The starting design was a 124-residue nanobody (VHH), modelled against a helical face of a GYD domain-containing protein from Devosia sp. Both the structures and the verdicts on binding described here came from calculations on predicted interfaces, and nothing was measured.

Target sequence, which may be one domain of the protein: MPKYIALIHRTDQGRKTLKDGPARLDASKSLAAKFNCTLTDFYYTVGQYDQIAIIEAPDELSAAKCKSAVEAIGAIHMSQMRLFDVDEYRAIAAAI

Starting nanobody: QVQLVESGGGLVQPGGSLRLSCAASGFTLDLFNMGWFRQDPGKEREFVAALEIVNDKPAYADSVKGRFTISRDNAKNTLYLQMNNPKPEDTAVYYCARFLSLDLKKGTYYVDYWGQGTQVTVSS

Here is the predicted structure of the unmutated complex.
Amino acid sequence: MPKYIALIHRTDQGRKTLKDGPARLDASKSLAAKFNCTLTDFYYTVGQYDQIAIIEAPDELSAAKCKSAVEAIGAIHMSQMRLFDVDEYRAIAAAI
Amino acid sequence: QVQLVESGGGLVQPGGSLRLSCAASGFTLDLFNMGWFRQDPGKEREFVAALEIVNDKPAYADSVKGRFTISRDNAKNTLYLQMNNPKPEDTAVYYCARFLSLDLKKGTYYVDYWGQGTQVTVSS
């Protein structure tokens, strides 16, 4: 199943309501499930980003719907990238 | 700015019907688990009904099951509670709620926004 990484910053609203973080994670998992996506890994971070997540989605449209819905909570913004594992990359490299 | 505004409360006779509305603004209603609670003076808020976004599955407190129906209209961004055959014990202030976390199996929840409430009085 296609995998995506989300690189996440909190909005001002997200920073002012840090204690809501765990509940917002639950909301994010519910939104992912609504759009046939699964949040497989998640971390709060200290550094360049505030949070990172790995999401499995059946296609780019589902991943985009999930991203947009989670951002609509208003607590985060994210940059989302399609991931290829090593085996997937071997297939890409073999086709060149 | 998130707002939840309840309306439709009032006096109703036993055996009648009443429909409560909760107009949502500042967010898309069908992206959140939503619910209705009620409260008697001096008591904690009591769960009445929830509508989960996964499969649009409704859930009800045993005391209202079969009599109340939760629904929503996505075009109007509005949540409803249809109250059929109300009883005097249904008299309360009714609150619309937006869940960040809802686990009906455990009976646990986290609400980040409440409406101001609408009074329902069922005459005795």
């Amino acid at each position: 199943m296609p995998k995506y990484i989300a690189l996440i910053h909190r909005t001002d609203q997200g920073r002012k309501t840090l204690k809501d973080g765990p509940a917002r994670l639950d909301a994010s998992k519910s939104l992912a499930a609504k759009f046939n996506c699964t949040l497989t890994d998640f971390y709060y971070t200290v550094g360049q980003y505030d949070q990172i997540a790995i999401i499995e989605a059946p296609d780019e449209l589902s991943a985009a719907k999930c991203k947009s819905a989670v951002e609509a909570i208003g607590a985060i913004h994210m940059s989302q990238m399609r991931l290829f594992d090593v085996d997937e990359y071997r297939a890409i490299a073999a086709a060149i | 700015q998130v707002q939840l505004v309840e309306s439709g409360g009032g006096l109703v006779q036993p055996g009648g019907s009443l429909r409560l509305s909760c107009a949502a603004s500042g967010f898309t209603l069908d992206l959140f688990n939503m619910g209705w609670f009620r409260q008697d003076p001096g008591k904690e808020r009591e769960f009445v009904a929830a509508l989960e976004i996964v499969n649009d599955k409704p859930a009800y407190a045993d005391s209202v099951k079969g009599r109340f129906t939760i629904s929503r209209d996505n075009a109007k961004n509005t949540l409803y509670l249809q109250m059929n055959n109300p009883k005097p014990e249904d008299t309360a202030v009714y609150y619309c709620a937006r869940f960040l976390s809802l686990d009906l199996k455990k009976g646990t929840y986290y609400v980040d926004y409440w409406g101001q409430g609408t009074q329902v009085t069922v005459s005795s």

Residues are numbered sequentially along each chain, not by an antibody scheme. All three binding loops touched the target. In CDR1, the binder's Leu31 lay against the target's own Leu31, Phe35 and Ala69, while Phe32 rested on target Ile73. In CDR2, Ile53 met target Ser30, Leu31 and Lys34.

CDR3 covered the stretch of target from Asp20 to Ala27. Binder Leu100 nestled against Asp20, Ala23 and Arg24 and shared a backbone hydrogen bond with Ala27. Binder Ser101 and Tyr110 both touched Ala23, and they hydrogen-bonded to Asp26 and Asp20, respectively. Every edit below was made to the nanobody and compared with the current lead, which at first was this starting design.

Trial 1 combined Phe32Leu/Asn33Ala/Leu104Ile/Gly107Leu and was disfavored by the calculation. In CDR1, Phe32 had covered target Ile73 and Asn33 had grazed target Ser30, while the two CDR3 positions had no lasting contact. The variant could not be placed reliably on the target, so its new contacts were unknown. Shrinking two neighboring CDR1 side chains may have loosened the fit, but no single edit could be blamed.

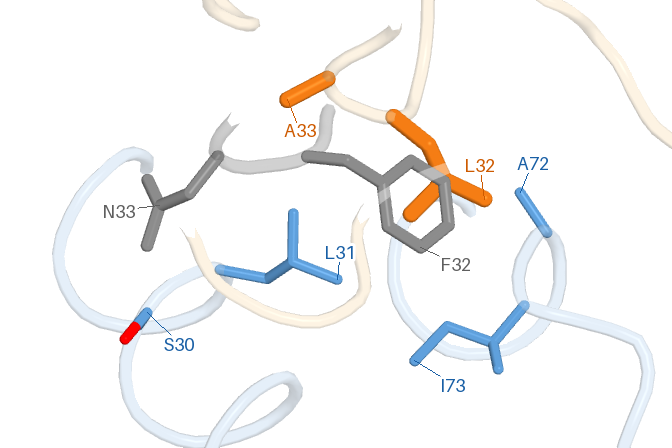
Phe32Leu and Asn33Ala near target Ser30, Leu31, Ala72 and Ile73, with old side chains in gray, new ones in orange and target residues in blue. Dashes in these pictures mark polar contacts in a single prediction; the text follows the consensus of the predictions, so the two can differ.

Trial 2 tested Phe32Leu/Val54Asn/Leu100Lys/Tyr110Arg, and predicted binding was greatly reduced. No dependable pose emerged. Besides the Phe32 contact, the edits affected Val54, a CDR2 residue that brushed target Ser30, Ala33 and Lys34, and both CDR3 residues touching target Asp20. Positive charges might seem good partners for an aspartate. However, Leu100 and Tyr110 also covered the nonpolar Ala23, and a lysine at 100 would sit near the target's positive Arg24, either of which could have been costly.

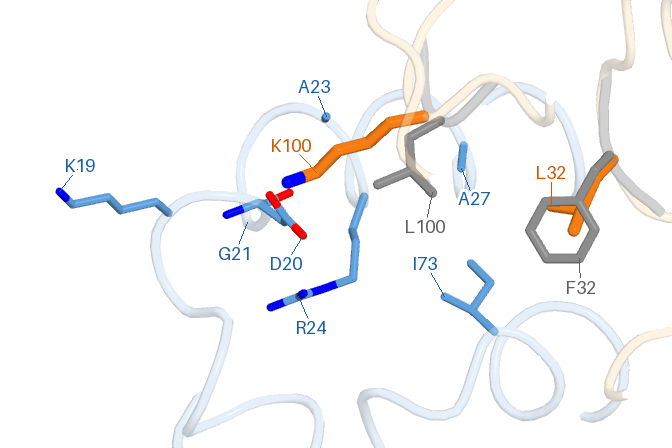
Leu100Lys and Phe32Leu, overlaid on the earlier pose, with target Asp20, Ala23, Arg24, Ala27 and Ile73.

Thr28Pro/Ser101Arg, in trial 3, was strongly disfavored by the calculation. Thr28 in CDR1 had made no steady contact, whereas Ser101 had touched target Ala23 and hydrogen-bonded to Asp26. Arginine can pair with aspartate, but it is far longer than serine and needs room to do so. The model found no convincing placement for this variant.

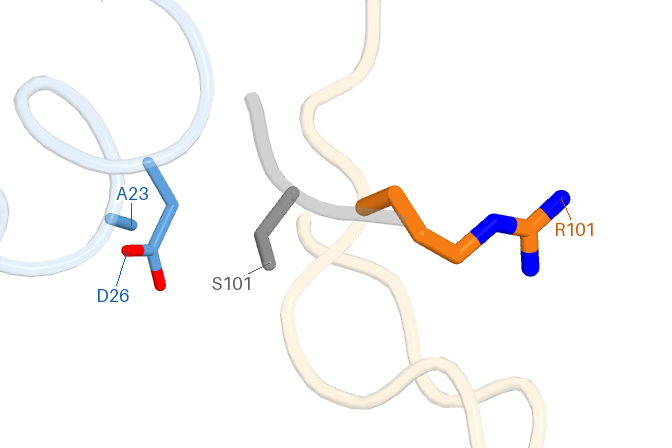
Ser101Arg beside target Ala23 and Asp26.

With Asn55Gly/Thr108Lys in trial 4, predicted binding fell sharply. Neither Asn55 in CDR2 nor Thr108 in CDR3 had been in regular contact with the target, yet the pose became uncertain. Glycine adds backbone freedom and lysine adds charge, so an indirect effect on the loops was possible, but the contacts did not explain the result.

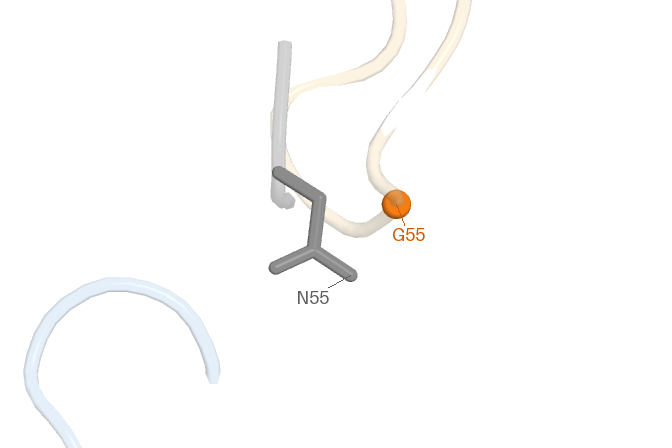
Asn55Gly, overlaid on the earlier pose, with no target residue close enough to be drawn.

Trial 5 made the single edit Pro58Ala, and predicted binding improved. This CDR2 position stayed clear of the target both before and after, so no direct contact accounted for the gain. Replacing proline frees the backbone and restores its amide hydrogen, which may have let the loop settle differently. The variant became the current lead.

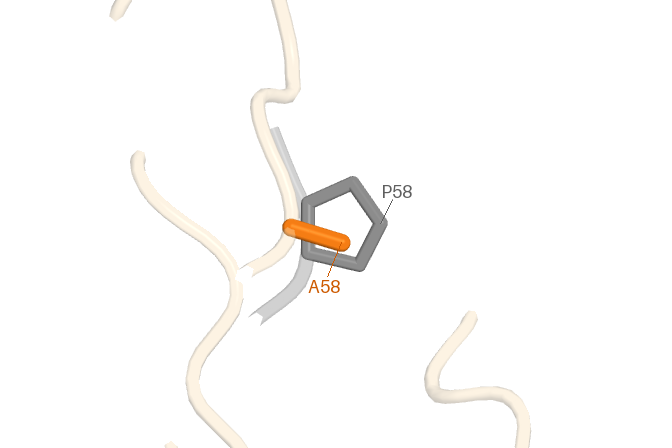
Pro58Ala, with no target residue near enough to be shown.

Trial 6 tried Ser101Arg by itself, and the calculation disfavored it heavily. The small serine had fitted against target Ala23 and Asp26, and with arginine there the complex had no trustworthy pose. A plausible reading is that, with the rest of this interface left as it was, the long side chain could not be accommodated. An opposite charge nearby was not sufficient.

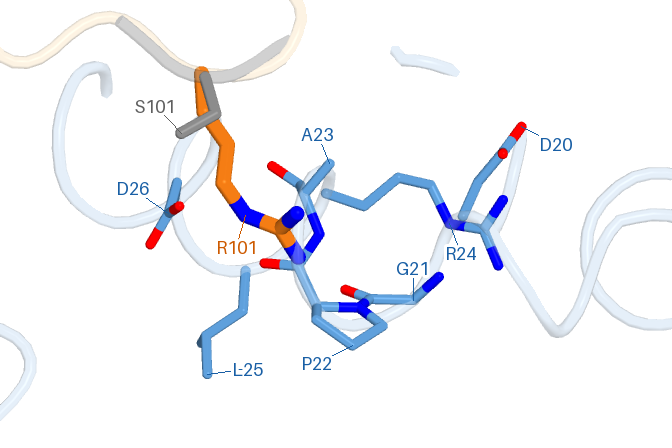
Ser101Arg, overlaid on the earlier pose, with the target stretch from Asp20 to Asp26.

Leu100Trp followed in trial 7 and greatly reduced predicted binding. Leucine had sat among target Asp20, Ala23 and Arg24, close enough for its backbone to hydrogen-bond with Ala27. Tryptophan is also hydrophobic, but its rigid double ring is much bigger. The variant had no reliable placement, which suggested that this spot demanded a particular shape as well as a nonpolar surface.

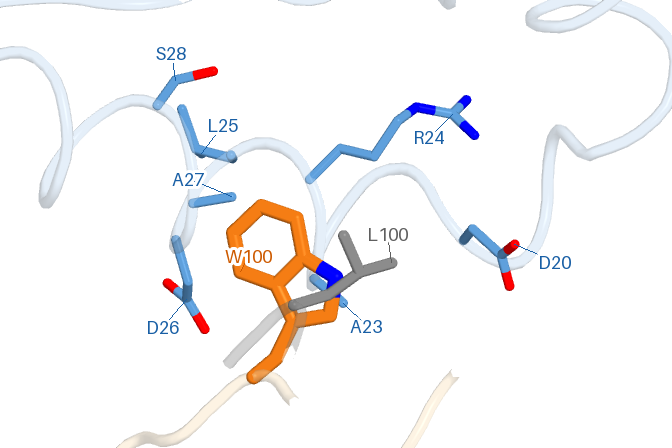
Leu100Trp, overlaid on the earlier pose, near target Asp20, Ala23, Arg24 and Ala27.

In trial 8, Asn55Lys left predicted binding essentially unchanged. Neither side chain engaged the target from this CDR2 position, so the added charge had no steady partner there. The position evidently tolerated lysine, although that did not reveal which edit had mattered in trial 4. The current lead kept its asparagine.

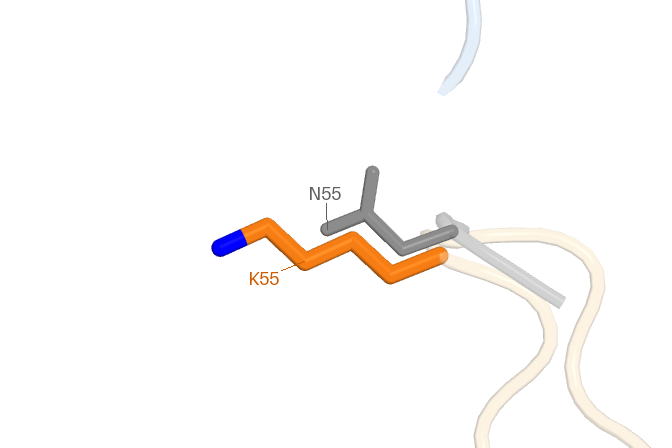
Asn55Lys, with no target residue within drawing range.

Trial 9 paired Thr28Pro/Lys57Thr, which the calculation disfavored. Position 57 in CDR2 remained off the target, while the new Pro28 just reached target Ala72. The nanobody also shifted. Its Phe27 and Phe32 came against Ala72, and its Val2 gained a backbone hydrogen bond to target Gln13. In exchange, binder Ile53 lost its hold on target Ser30, Leu31 and Lys34. The new contacts apparently did not make up for that loss, and the edits were dropped.

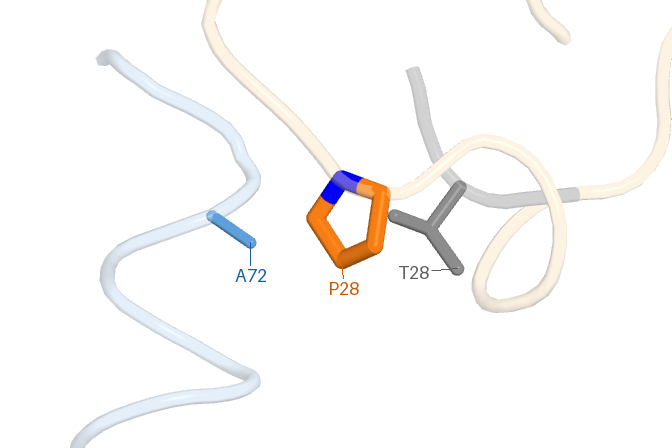
Thr28Pro next to target Ala72.

Asn33Asp, the only edit in trial 10, was strongly disfavored by the calculation. Asn33 in CDR1 had made only glancing contact with target Ser30, and aspartate is nearly the same shape, yet no clear pose was found. The edit removes a hydrogen-bond donor and adds a negative charge. The amide may have helped organize the binder's loops, or the charge may have been poorly tolerated at the edge of the interface.

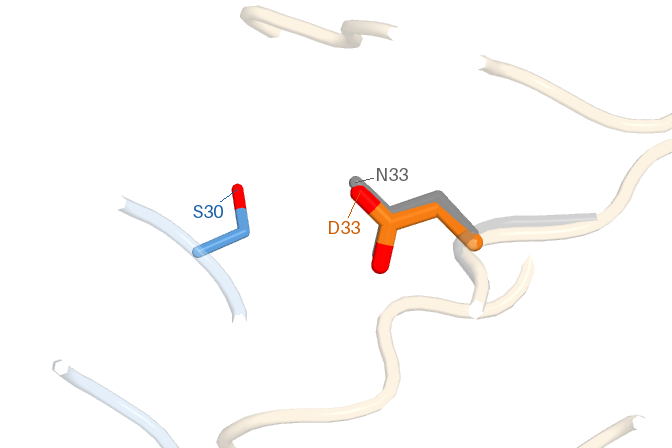
Asn33Asp, overlaid on the earlier pose, beside target Ser30.

Trial 11 introduced Leu31Ile/Ile53Trp, and predicted binding dropped by a large margin. In the current lead, binder Leu31 touched target Leu31 and Ala69, and binder Ile53 touched target Ser30, Leu31 and Lys34. Both edits kept hydrophobic character but changed shape, one moving a branch nearer the backbone and the other adding a bulky ring. Either could have spoiled the fit around target Leu31, and the variant could not be positioned with confidence.

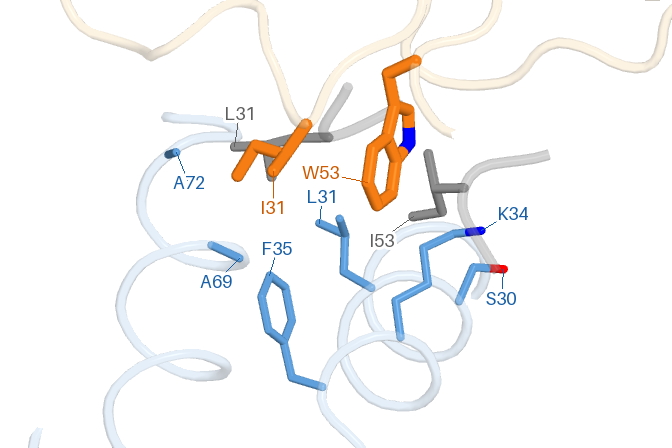
Leu31Ile and Ile53Trp with target Ser30, Leu31, Lys34, Phe35, Ala69 and Ala72.

For Phe32Leu/Ser101Arg in trial 12, predicted binding was much reduced. The edits replaced the aromatic ring on target Ile73 and the hydroxyl bonded to target Asp26, and no settled pose resulted. A smaller side chain at 32 was therefore not enough to offset the effect of arginine at 101 in this background.

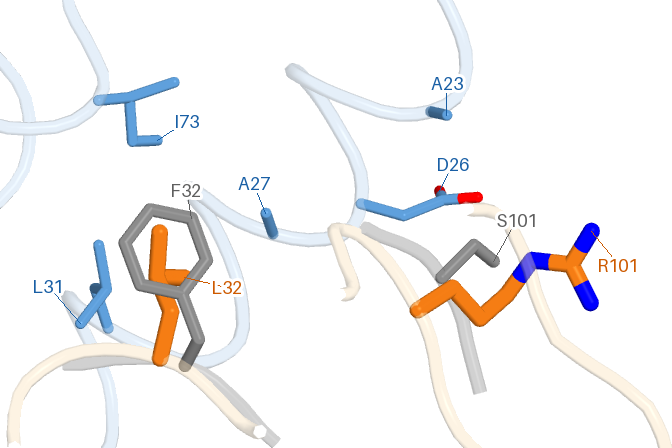
Ser101Arg and Phe32Leu near target Ala23, Asp26, Ala27, Leu31 and Ile73.

Trial 13 tested Leu100Phe, and the calculation strongly disfavored it. Phenylalanine is smaller than tryptophan, but it too left the nanobody without a dependable position. The two single edits together suggested that the surface around target Ala23, Arg24 and Ala27 suited leucine's compact, branched side chain better than a flat ring.

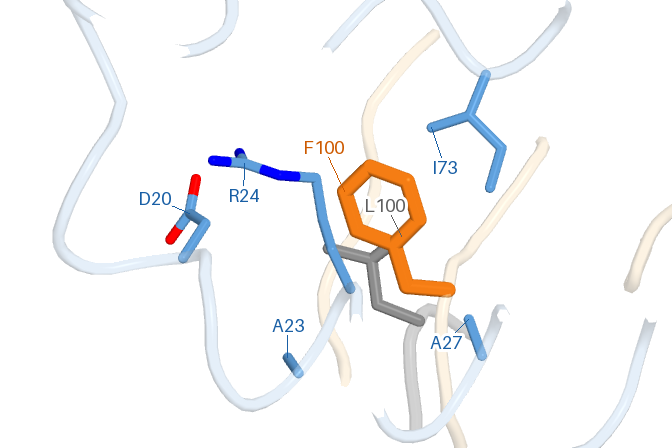
Leu100Phe with target Asp20, Ala23, Arg24, Ala27 and Ile73.

In trial 14, Ser101Arg/Tyr113Leu brought a large reduction in predicted binding. Tyr113 in CDR3 had no consistent target contact in the current lead, while Ser101 held its hydrogen bond to target Asp26. The pose was again unresolved. Since Ser101Arg alone had done the same, the trial said little about position 113.

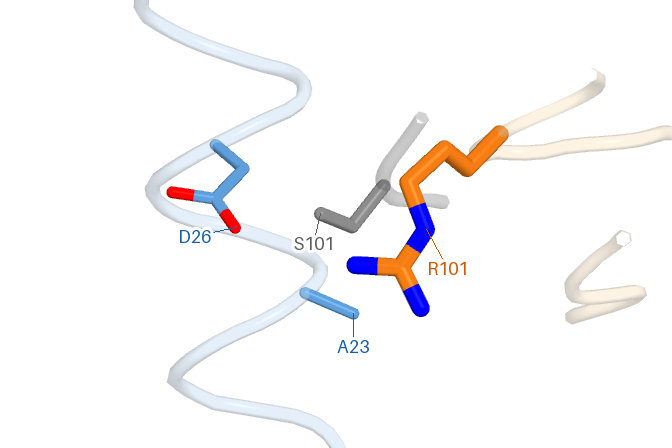
Ser101Arg alongside target Ala23 and Asp26.

Trial 15 combined Asp30Glu/Leu100Met/Ser101Tyr/Tyr110Asn and was heavily disfavored by the calculation. Asp30 in CDR1 had only skimmed target Lys34, but the other edits rewrote the CDR3 cluster around target Ala23. A branched side chain became linear, a small hydroxyl became a large ring, and the tyrosine that reached target Asp20 became a short amide. No reliable pose was obtained, and the individual effects could not be separated.

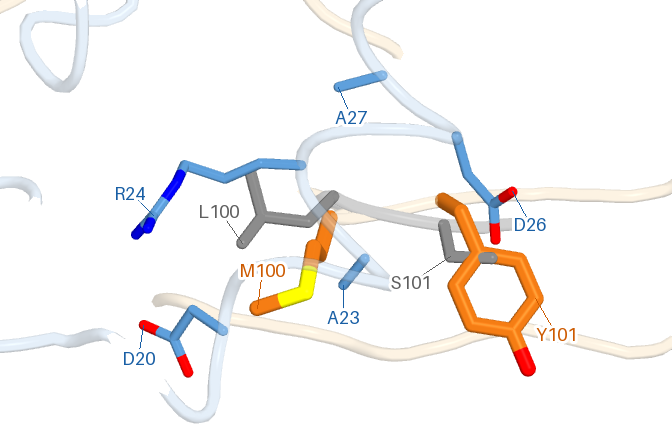
Leu100Met and Ser101Tyr, overlaid on the earlier pose, with target Asp20, Ala23, Arg24, Asp26 and Ala27.

Trial 16 brought together Thr28Pro/Phe32Leu/Ile53Gln/Ser101Arg, and predicted binding improved. The nanobody shifted, and Arg101 formed a salt bridge with target Asp26 while still lying against Ala23. The other new side chains made only light contact: Pro28 with target Ala72, Leu32 with Ala27 and Ile73, and Gln53 with Lys34. The closer packing of Phe32 and Ile53 was gone, as was the backbone hydrogen bond from binder Leu100 to target Ala27.

Unedited residues gained from the move. Binder Leu31 now reached target Ala72 and Ile73, and binder Arg98 hydrogen-bonded to the backbone of Ile73. The binder's Arg72 also lost its close approach to target Lys34, a pairing of like charges.

Arg101 had been disfavored alone, with Pro28 and with Leu32, so it probably needed the new pose to reach its partner comfortably. Ile53Gln was the only edit not tried before, but it was never isolated, and the credit belonged to the combination. All four edits were carried into the current lead.

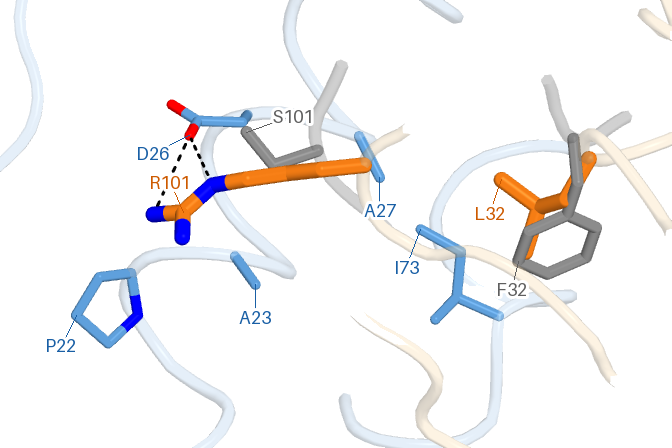
Ser101Arg and Phe32Leu with target Pro22, Ala23, Asp26, Ala27 and Ile73.

Leu29Ile/Tyr113Leu, in trial 17, was favored by the calculation. In the shifted lead, Tyr113 had touched and hydrogen-bonded to target Gln13, and leucine gave up that contact. Position 29 in CDR1 stayed off the target with either side chain, but nearby Phe27 came to rest on target Ala72. A small adjustment of CDR1 may have outweighed the lost polar contact, though it was unclear which edit was responsible. Both were kept in the current lead.

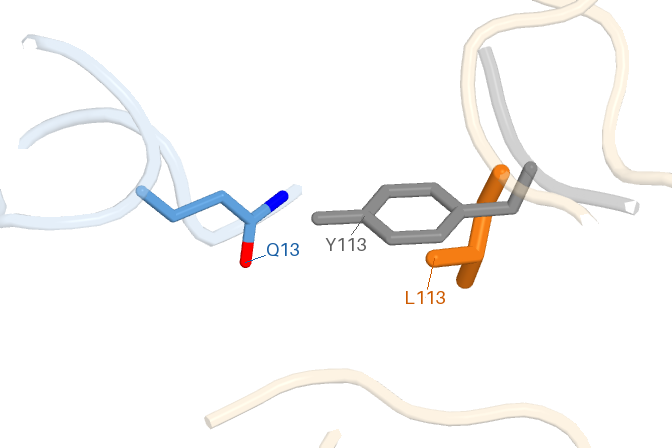
Tyr113Leu near target Gln13.

Trial 18 tested Gly107Leu, and predicted binding stayed about the same. This CDR3 position had no sustained target contact as either glycine or leucine. Binder Tyr110 picked up a hydrogen bond to the backbone of target Lys19, but that brought no clear computed benefit, and the edit was not carried forward.

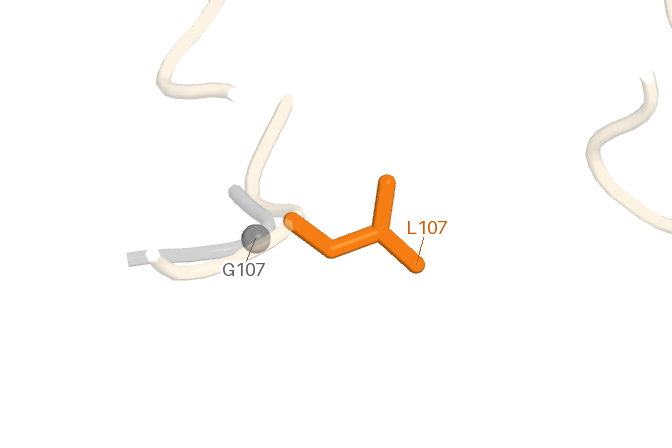
Gly107Leu, with no target residue close enough to appear.

The best design overall was the one from trial 17, carrying Thr28Pro/Leu29Ile/Phe32Leu/Ile53Gln/Pro58Ala/Ser101Arg/Tyr113Leu. The calculation favored it strongly over the start, although confidence in its predicted interface was only moderate.

Final nanobody: QVQLVESGGGLVQPGGSLRLSCAASGFPIDLLNMGWFRQDPGKEREFVAALEQVNDKAAYADSVKGRFTISRDNAKNTLYLQMNNPKPEDTAVYYCARFLRLDLKKGTYYVDLWGQGTQVTVSS

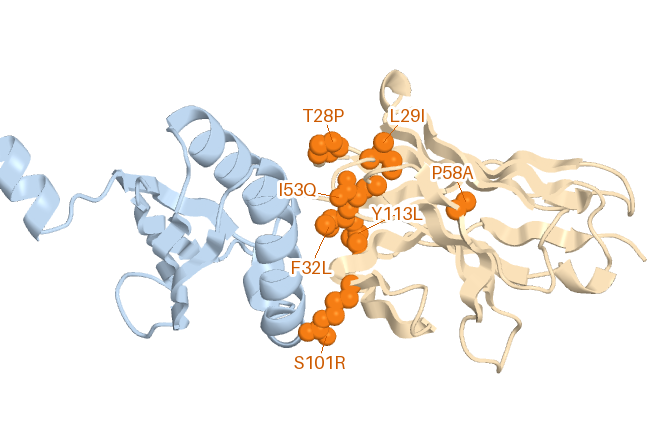
The whole final complex, with the target in pale blue, the binder in pale orange and the side chains that differ from the start as orange spheres.

On this target, the predictions favored a binder that covered two neighboring patches. The hydrophobic patch of target Leu31, Ala69, Ala72 and Ile73 took nonpolar CDR1 side chains. Binder Leu31 spanned it, with Phe27 on Ala72 and Leu32 on target Leu31, while Arg98 from CDR3 added packing and a hydrogen bond at Ile73. The other patch, around target Ala23, took a leucine at binder position 100 against Ala23, Arg24 and Ala27, flanked by polar partners for the two aspartates. Tyr110 served Asp20, and Arg101 served Asp26.

The predictions argued against aromatic rings at binder position 100, aspartate at 33, and the combined edits that replaced Leu100 and Tyr110 together or reshaped both Leu31 and Ile53. Away from the target, they favored alanine over proline at 58. Arginine at 101 was favored only in company with Pro28, Leu32 and Gln53, and without that setting the predictions preferred the small serine.